# Designing a minibinder for the bacterial mercuric resistance operon regulatory protein

Target: MSEYTIGQAARAAGVNVETLRYYERRGLMPEPPRSRGNYRLYPEDSVRIVRFVKRAQELGFTLNEIRELLTLRSGGDEVRCADVRAQASLKLRDIERKIRSLQTIRKALSQLVTQCSGSGPVAACPILEALEPENGE

Starting binder: QSIEERLMDAAEEVFDAFEKNAFLIRQLKDDKEEVLEIIYDSVVRLARENGITDEEAIKRQRSKVYNIFKDQFFP

This is the structural model for those sequences.
């Protein structure tokens, strides 16, 4: 089996070395075995794990959620498609909540943009006025 | 726990907070450096709130934290 130094694994996966160490810290990858020279040796699957993490982040999963998915991915015969479906369903509900929140924000900003002429001094901009804190200034 | 480990605890907490809106942050790629500086400043503020006063340790960890956040928000 091929093994990678940390630099080789980072290059193959397209991330910084610090990111690999961070994934270990976050529990996405097991601590790799060490060589006689006491440096980390990453197994071949390490690059596949990083690519999985990057893909899942593109779909909106958090690192904590990705850790759960990786556990299911490596869970053997006792892991069922229904277990993966349950995790995806939780993410879908979270995405639907975010869509509703973004629609509310879009509506509010649309109203502020309609009020702003786009000319005049920044101090008179209604968009900036709406974002100022509501203290006694 | 070492100061470096405590700084990484703070970075993780800040990352989790900003990660909720990672898809919006990625749309700001033309302002990547400014966005990453804002996120890093949040790490420093949280670290100080947690009692980390060693400014040299904070400075030494800057590039490490920055590179992690760059890969996470602007791959």

All structures and binding effects here come from computation, not measurement.

## Step 1: M8Q+K20R+F23L+I68H

Q: The starting binder has no reliable placement, so its contacts are unknown. What does M8Q+K20R+F23L+I68H do across its helices and first loop?

A: Predicted affinity decreases. The placement remains uncertain, leaving no contacts to explain why.

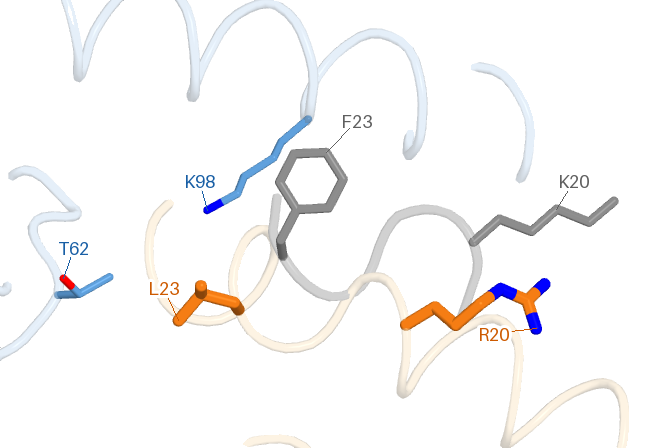
F23L and K20R near target T62 and K98, with the old binder overlaid on the new pose (old side chains gray, new orange, target residues blue). Dashes in these pictures mark polar contacts in a single prediction; only those that persist from model to model count as bonds in the text.

## Step 2: K20P

Q: Binder K20 lies in the loop after helix 1, with no established partner. How does K20P fare?

A: It is predicted to bind far more tightly and becomes the running best. A defined complex emerges, with P20 in a backbone hydrogen bond to target K98. Proline may stiffen the loop in a suitable shape.

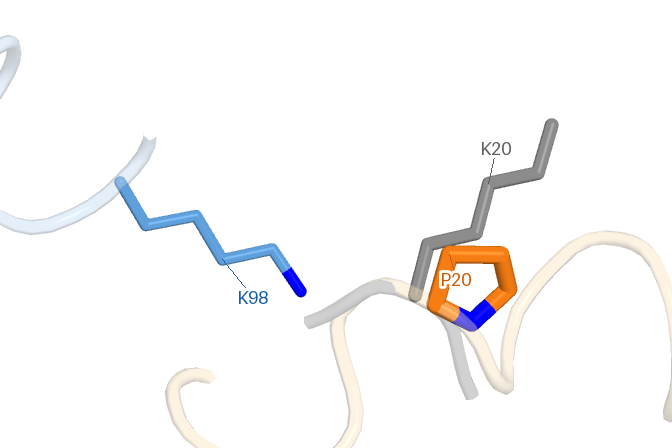
K20P beside target K98.

## Step 3: D9S+E12Q+K70E+Q72P

Q: Binder D9 forms a salt bridge with target R25, and E12 with R25 and R26. On helix 4, K70 grazes target N16, while Q72 hydrogen-bonds to Y23 and Q57. What follows from D9S+E12Q+K70E+Q72P?

A: The predicted effect is strongly negative, and the placement becomes unreliable. Neutralizing acids that face arginines could be responsible, as could proline distorting helix 4.

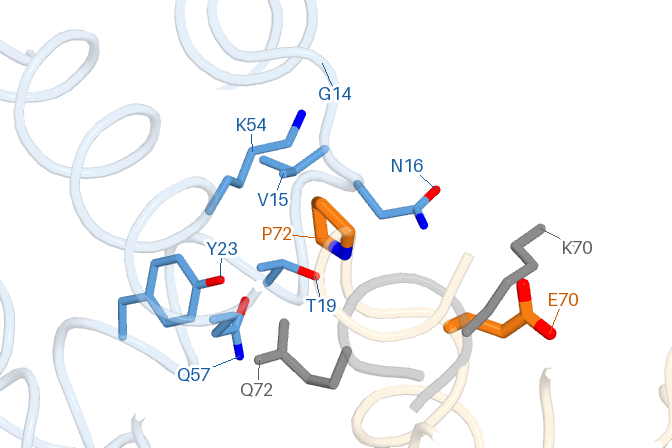
Q72P and K70E, overlaid on the earlier pose, near target N16, Y23 and Q57.

## Step 4: M8S+E12R+F15Q+N67G

Q: Binder M8 rests against target Y22 and R25, E12 pairs with the arginines, F15 touches L63, and N67 meets N16 and E18. What about M8S+E12R+F15Q+N67G?

A: This is a much poorer predicted binder, with no dependable pose. Binder R12 would probably repel the arginines, and the other substitutions may weaken packing.

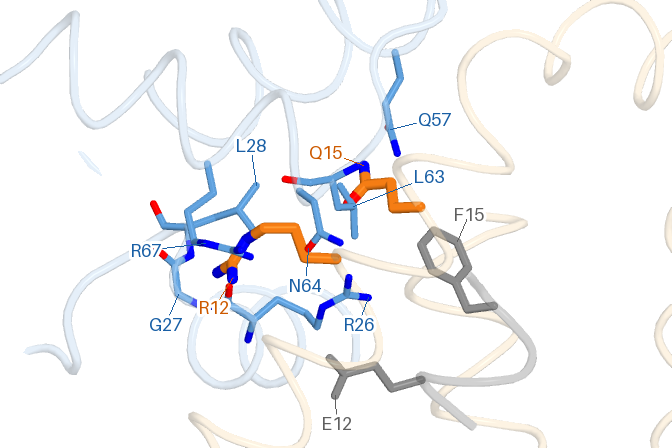
E12R and F15Q, overlaid on the earlier pose, near target R26 and L63.

## Step 5: E19Q+R26I+D71E+Q72M

Q: Binder E19 touches target T62 and hydrogen-bonds to the L63 backbone. Binder R26 brushes target Q57 and E58, D71 hydrogen-bonds to N16 and T19, and Q72 to Y23 and Q57. How does E19Q+R26I+D71E+Q72M compare?

A: Predicted affinity decreases sharply, and no clear pose survives. Methionine cannot replace glutamine's hydrogen bonds, and glutamate may be too long at 71, though no cause is isolated.

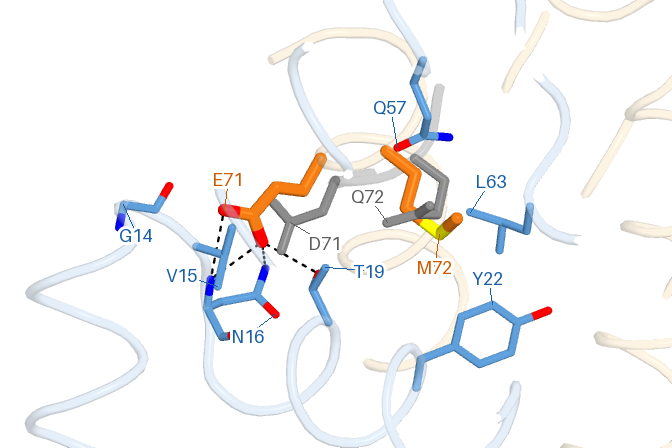
D71E and Q72M near target N16, T19 and Q57.

## Step 6: E19R+F23L+D71Y+Q72M

Q: Binder E19, D71 and Q72 all hydrogen-bond to the target, whereas F23 has no lasting contact. What does E19R+F23L+D71Y+Q72M do?

A: It is predicted to impair binding severely. The arrangement becomes uncertain, plausibly because acceptors suited to the target's backbone NH groups give way to bulkier residues.

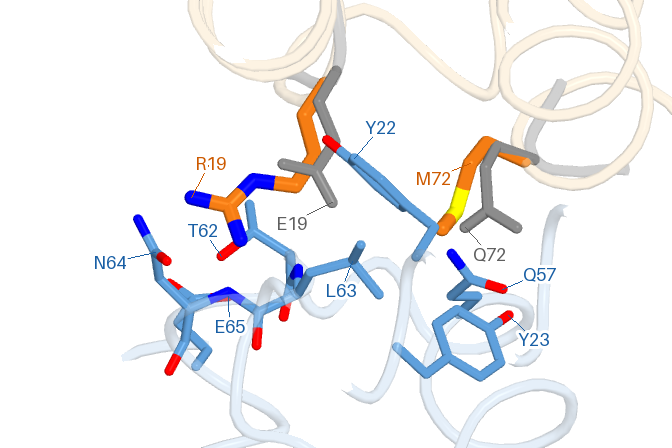
E19R and Q72M, overlaid on the earlier pose, near target Y23, Q57 and L63.

## Step 7: E19I

Q: Binder E19, at the end of helix 1, meets target T62 and the L63 backbone. What happens with E19I alone?

A: The variant is predicted to bind far more weakly and has no reliable placement. Isoleucine's side chain cannot accept a hydrogen bond, which suggests that glutamate's link to the backbone is an anchor.

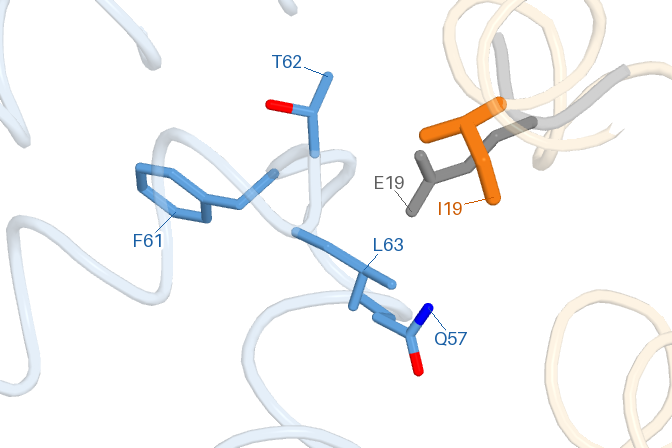
E19I near target T62 and L63.

## Step 8: F23H

Q: Binder F23, in helix 2, has no persistent target partner. Does F23H matter?

A: The predicted effect is negative. H23 also lacks steady contacts, but binder Q72 loses its hydrogen bond to target Q57. Phenylalanine may support the interface indirectly.

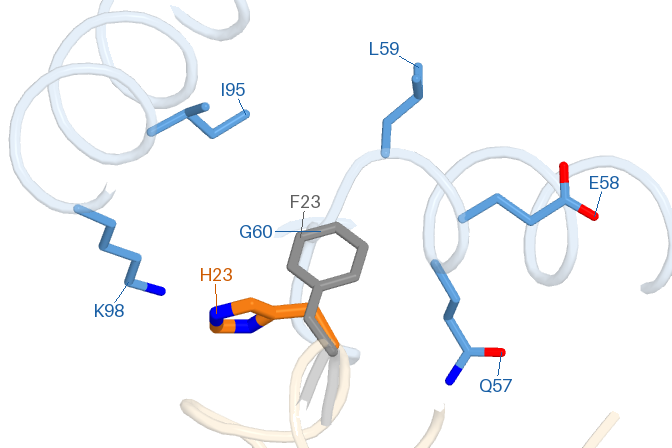
F23H near target Q57, E58 and G60.

## Step 9: E5D+E13K+F15H

Q: In helix 1, binder E5 has a backbone hydrogen bond with target R25, E13 has no regular partner, and F15 leans on L63. What comes of E5D+E13K+F15H?

A: Predicted affinity increases, and all three substitutions enter the running best. D5 adds a salt bridge to target R25. H15 retains L63, lies against Y22 and hydrogen-bonds to Y22 and R26, while binder E12 also reaches Y22. K13 stays unengaged. The added polar links probably help, but their shares are unknown.

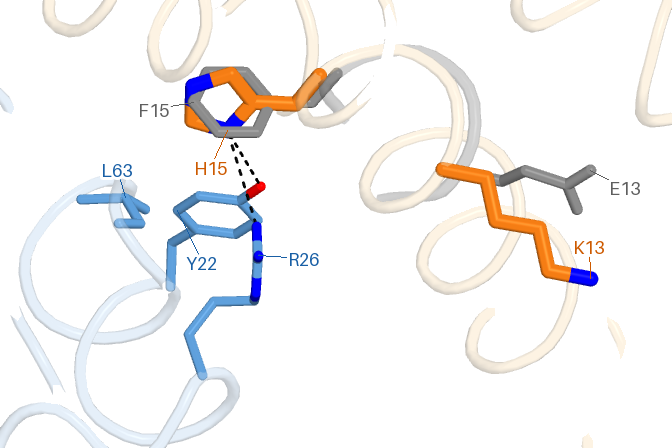
F15H and E13K with target Y22, R26 and L63.

## Step 10: D9A+D16Y+K70R

Q: Binder D9 and D16 form salt bridges with target R25 and R26 respectively, and K70 skims N16. How does D9A+D16Y+K70R fare?

A: It is a far poorer predicted binder. A9 only grazes target R25, Y16 brushes N64, R70 has no steady partner, and binder Q72 shifts its packing from Y23 to Y22. The missing salt bridges are the likeliest cause.

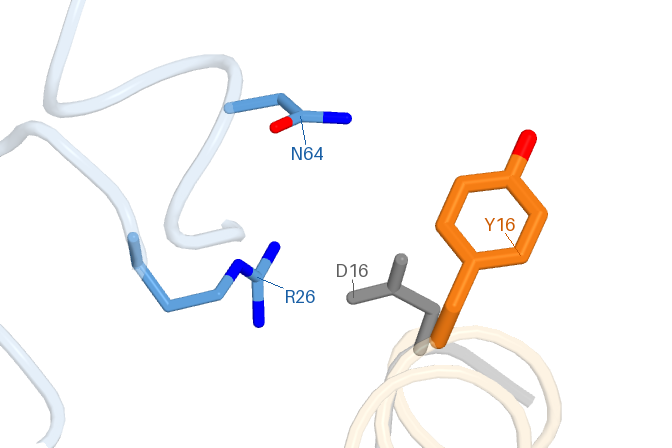
D16Y near target R26 and N64.

## Step 11: L28G+E56K+V65I+Q72N

Q: Binder L28, in a loop, and E56 and V65, in helix 4, make no sustained target contact. Q72 hydrogen-bonds to target Y23 and Q57. What does L28G+E56K+V65I+Q72N do?

A: It is predicted to improve binding and becomes the running best. The shorter N72 preserves glutamine's contacts, and the other three remain unengaged. Binder N67 loses its backbone hydrogen bond to target N16 and its contact with E18, so the contacts do not explain the gain.

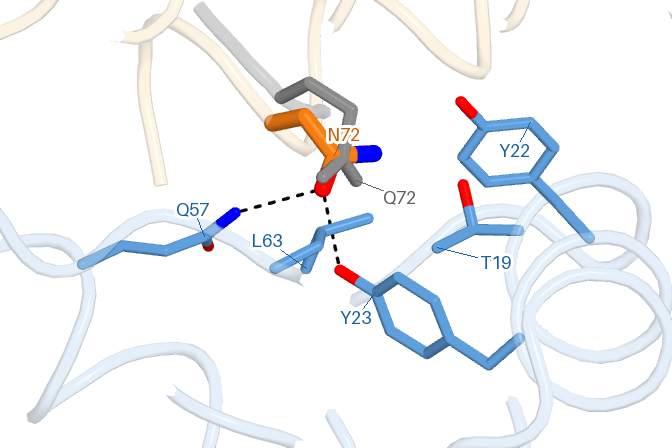
Q72N with target Y23 and Q57.

## Step 12: D16A+E19K+R26K+P75G

Q: Binder D16 pairs with target R26, and E19 holds the L63 backbone. The binder's own R26 hydrogen-bonds to the target's Q57 backbone, while P75 grazes K54 and Q57. What about D16A+E19K+R26K+P75G?

A: Predicted affinity decreases steeply, leaving no trustworthy pose. Losing E19 may suffice, as step 7 suggests, and removing D16's charge could add to the damage.

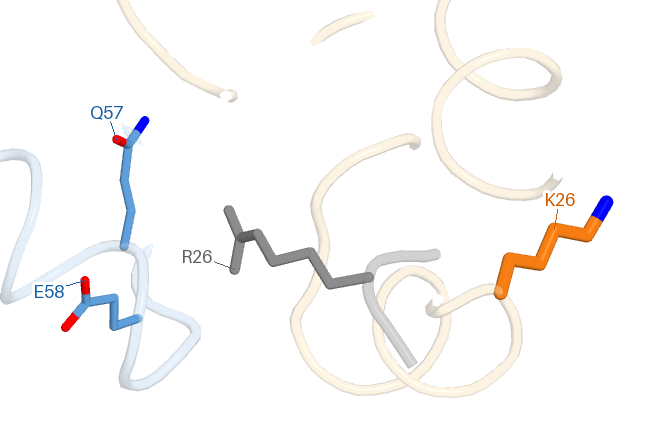
Binder R26K, overlaid on the earlier pose, near target Q57 and E58.

## Step 13: M8W+D16Y+I68L

Q: Binder M8 lies against target Y22 and R25, D16 pairs with R26, and I68 touches E18 and Y22. What follows from M8W+D16Y+I68L?

A: This variant is predicted to bind much more weakly. W8 contacts target E18 instead, L68 keeps only Y22, and Y16 trades the salt bridge for packing and a hydrogen bond with R26. Binder H15 and E19 gain links to that arginine, and F23 meets G60, but D5 releases R25 and N72 loses its hydrogen bond to Y23. The larger rings may displace helix 1.

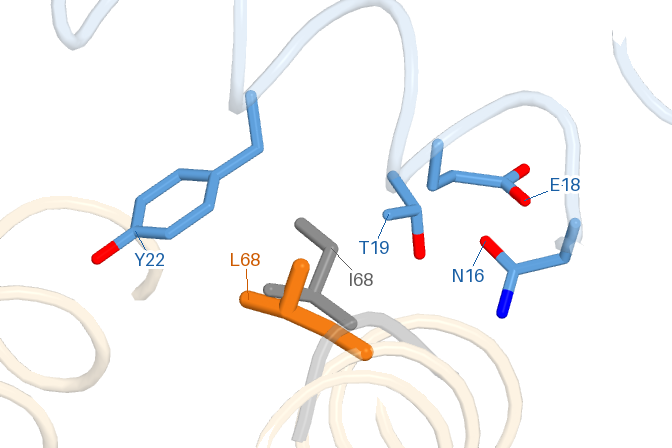
I68L near target E18 and Y22.

## Step 14: H15F+P20E+T53V+N72E

Q: Binder H15 touches target Y22 and L63, hydrogen-bonding to the former. P20 has a backbone link to target K98, T53 has no steady partner, and N72 engages Y23 and Q57. How does H15F+P20E+T53V+N72E compare?

A: The predicted effect is strongly negative. F15 keeps only target L63, and V53 stays unengaged. Yet E20 retains the K98 link, E72 adds a salt bridge to K54, and binder N67 and D71 gain backbone hydrogen bonds. Losing proline's rigidity and histidine's hold on Y22 may outweigh these additions.

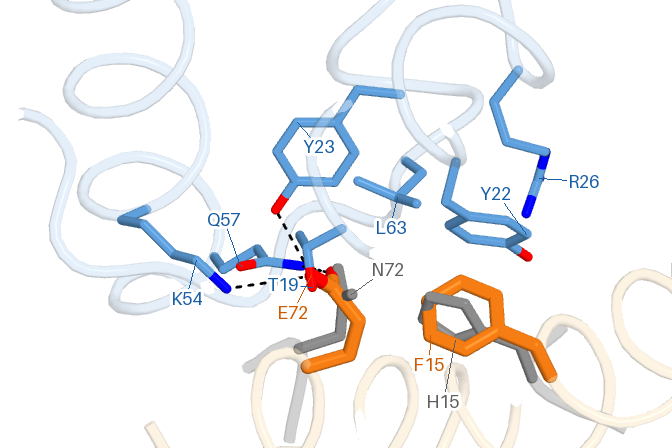
N72E and H15F near target Y22, Y23, K54 and L63.

## Step 15: P20A+D71E+P75R

Q: Binder P20 links to target K98, D71 nestles against V15, N16 and T19, and the terminal P75 skims K54 and Q57. What does P20A+D71E+P75R do?

A: It is predicted to impair binding greatly, and the placement turns uncertain. A looser loop or an overlong acid at 71 could each be responsible.

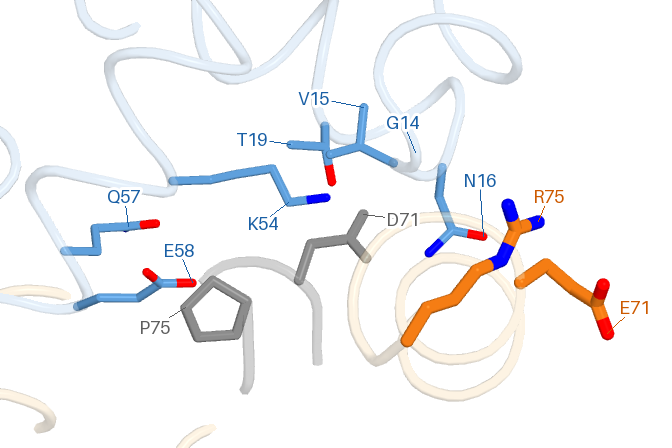
D71E and P75R, overlaid on the earlier pose, near target N16, T19 and K54.

## Step 16: D16Y+E19Y+I68L+N72R

Q: Binder D16 meets target R26, E19 meets T62 and L63, I68 meets E18 and Y22, and N72 meets Y23 and Q57. How does D16Y+E19Y+I68L+N72R fare?

A: Predicted affinity decreases greatly, with no dependable pose. Bulky residues replace polar anchors on both helices, probably disrupting their fit.

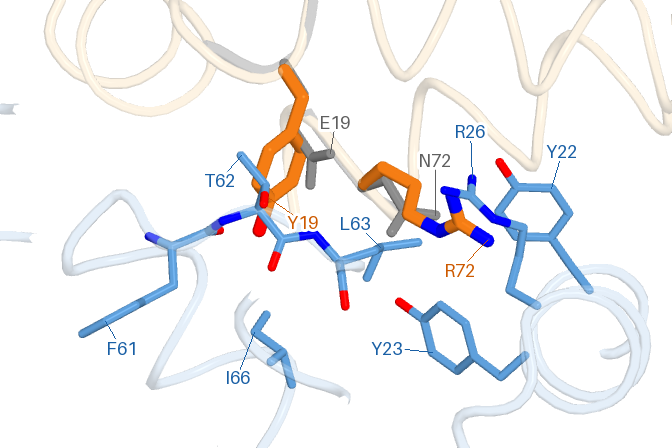
E19Y and N72R, overlaid on the earlier pose, near target Y23, T62 and L63.

## The overall best design

The design from step 11 carries E5D+E13K+F15H+K20P+L28G+E56K+V65I+Q72N. It has a confidently modelled interface and is predicted to bind far more tightly than the start.

Final binder: QSIEDRLMDAAEKVHDAFEPNAFLIRQGKDDKEEVLEIIYDSVVRLARENGITDEKAIKRQRSKIYNIFKDNFFP

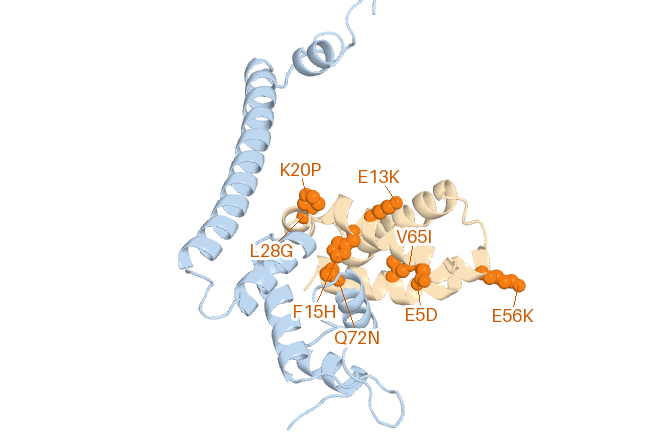
The final complex, with the target pale blue, the binder pale orange and side chains that differ from the start as orange spheres.

## What this target wants from a binder

Along binder helix 1, the predictions favor acids: D5, D9 and E12 facing target R25, and D16 facing target R26. Binder M8 and H15 cover target Y22, with histidine offering both a ring and a hydrogen bond. The clearest evidence, from single substitutions, supports binder E19 at the target's L63 backbone, P20 in the adjoining loop and, less strongly, F23 over histidine.

On helix 4, the favored design places hydrophobic I68 against target E18 and Y22, a short acid, D71, at N16 and T19, and an amide, N72, at Y23 and Q57. These preferences are less certain because they were only tested in combinations.

The predictions argue against neutralizing or reversing the interface acids, introducing large rings at binder positions 8, 16 or 19, and replacing P20. An added salt bridge is no guarantee of better predicted binding when other supports are given up.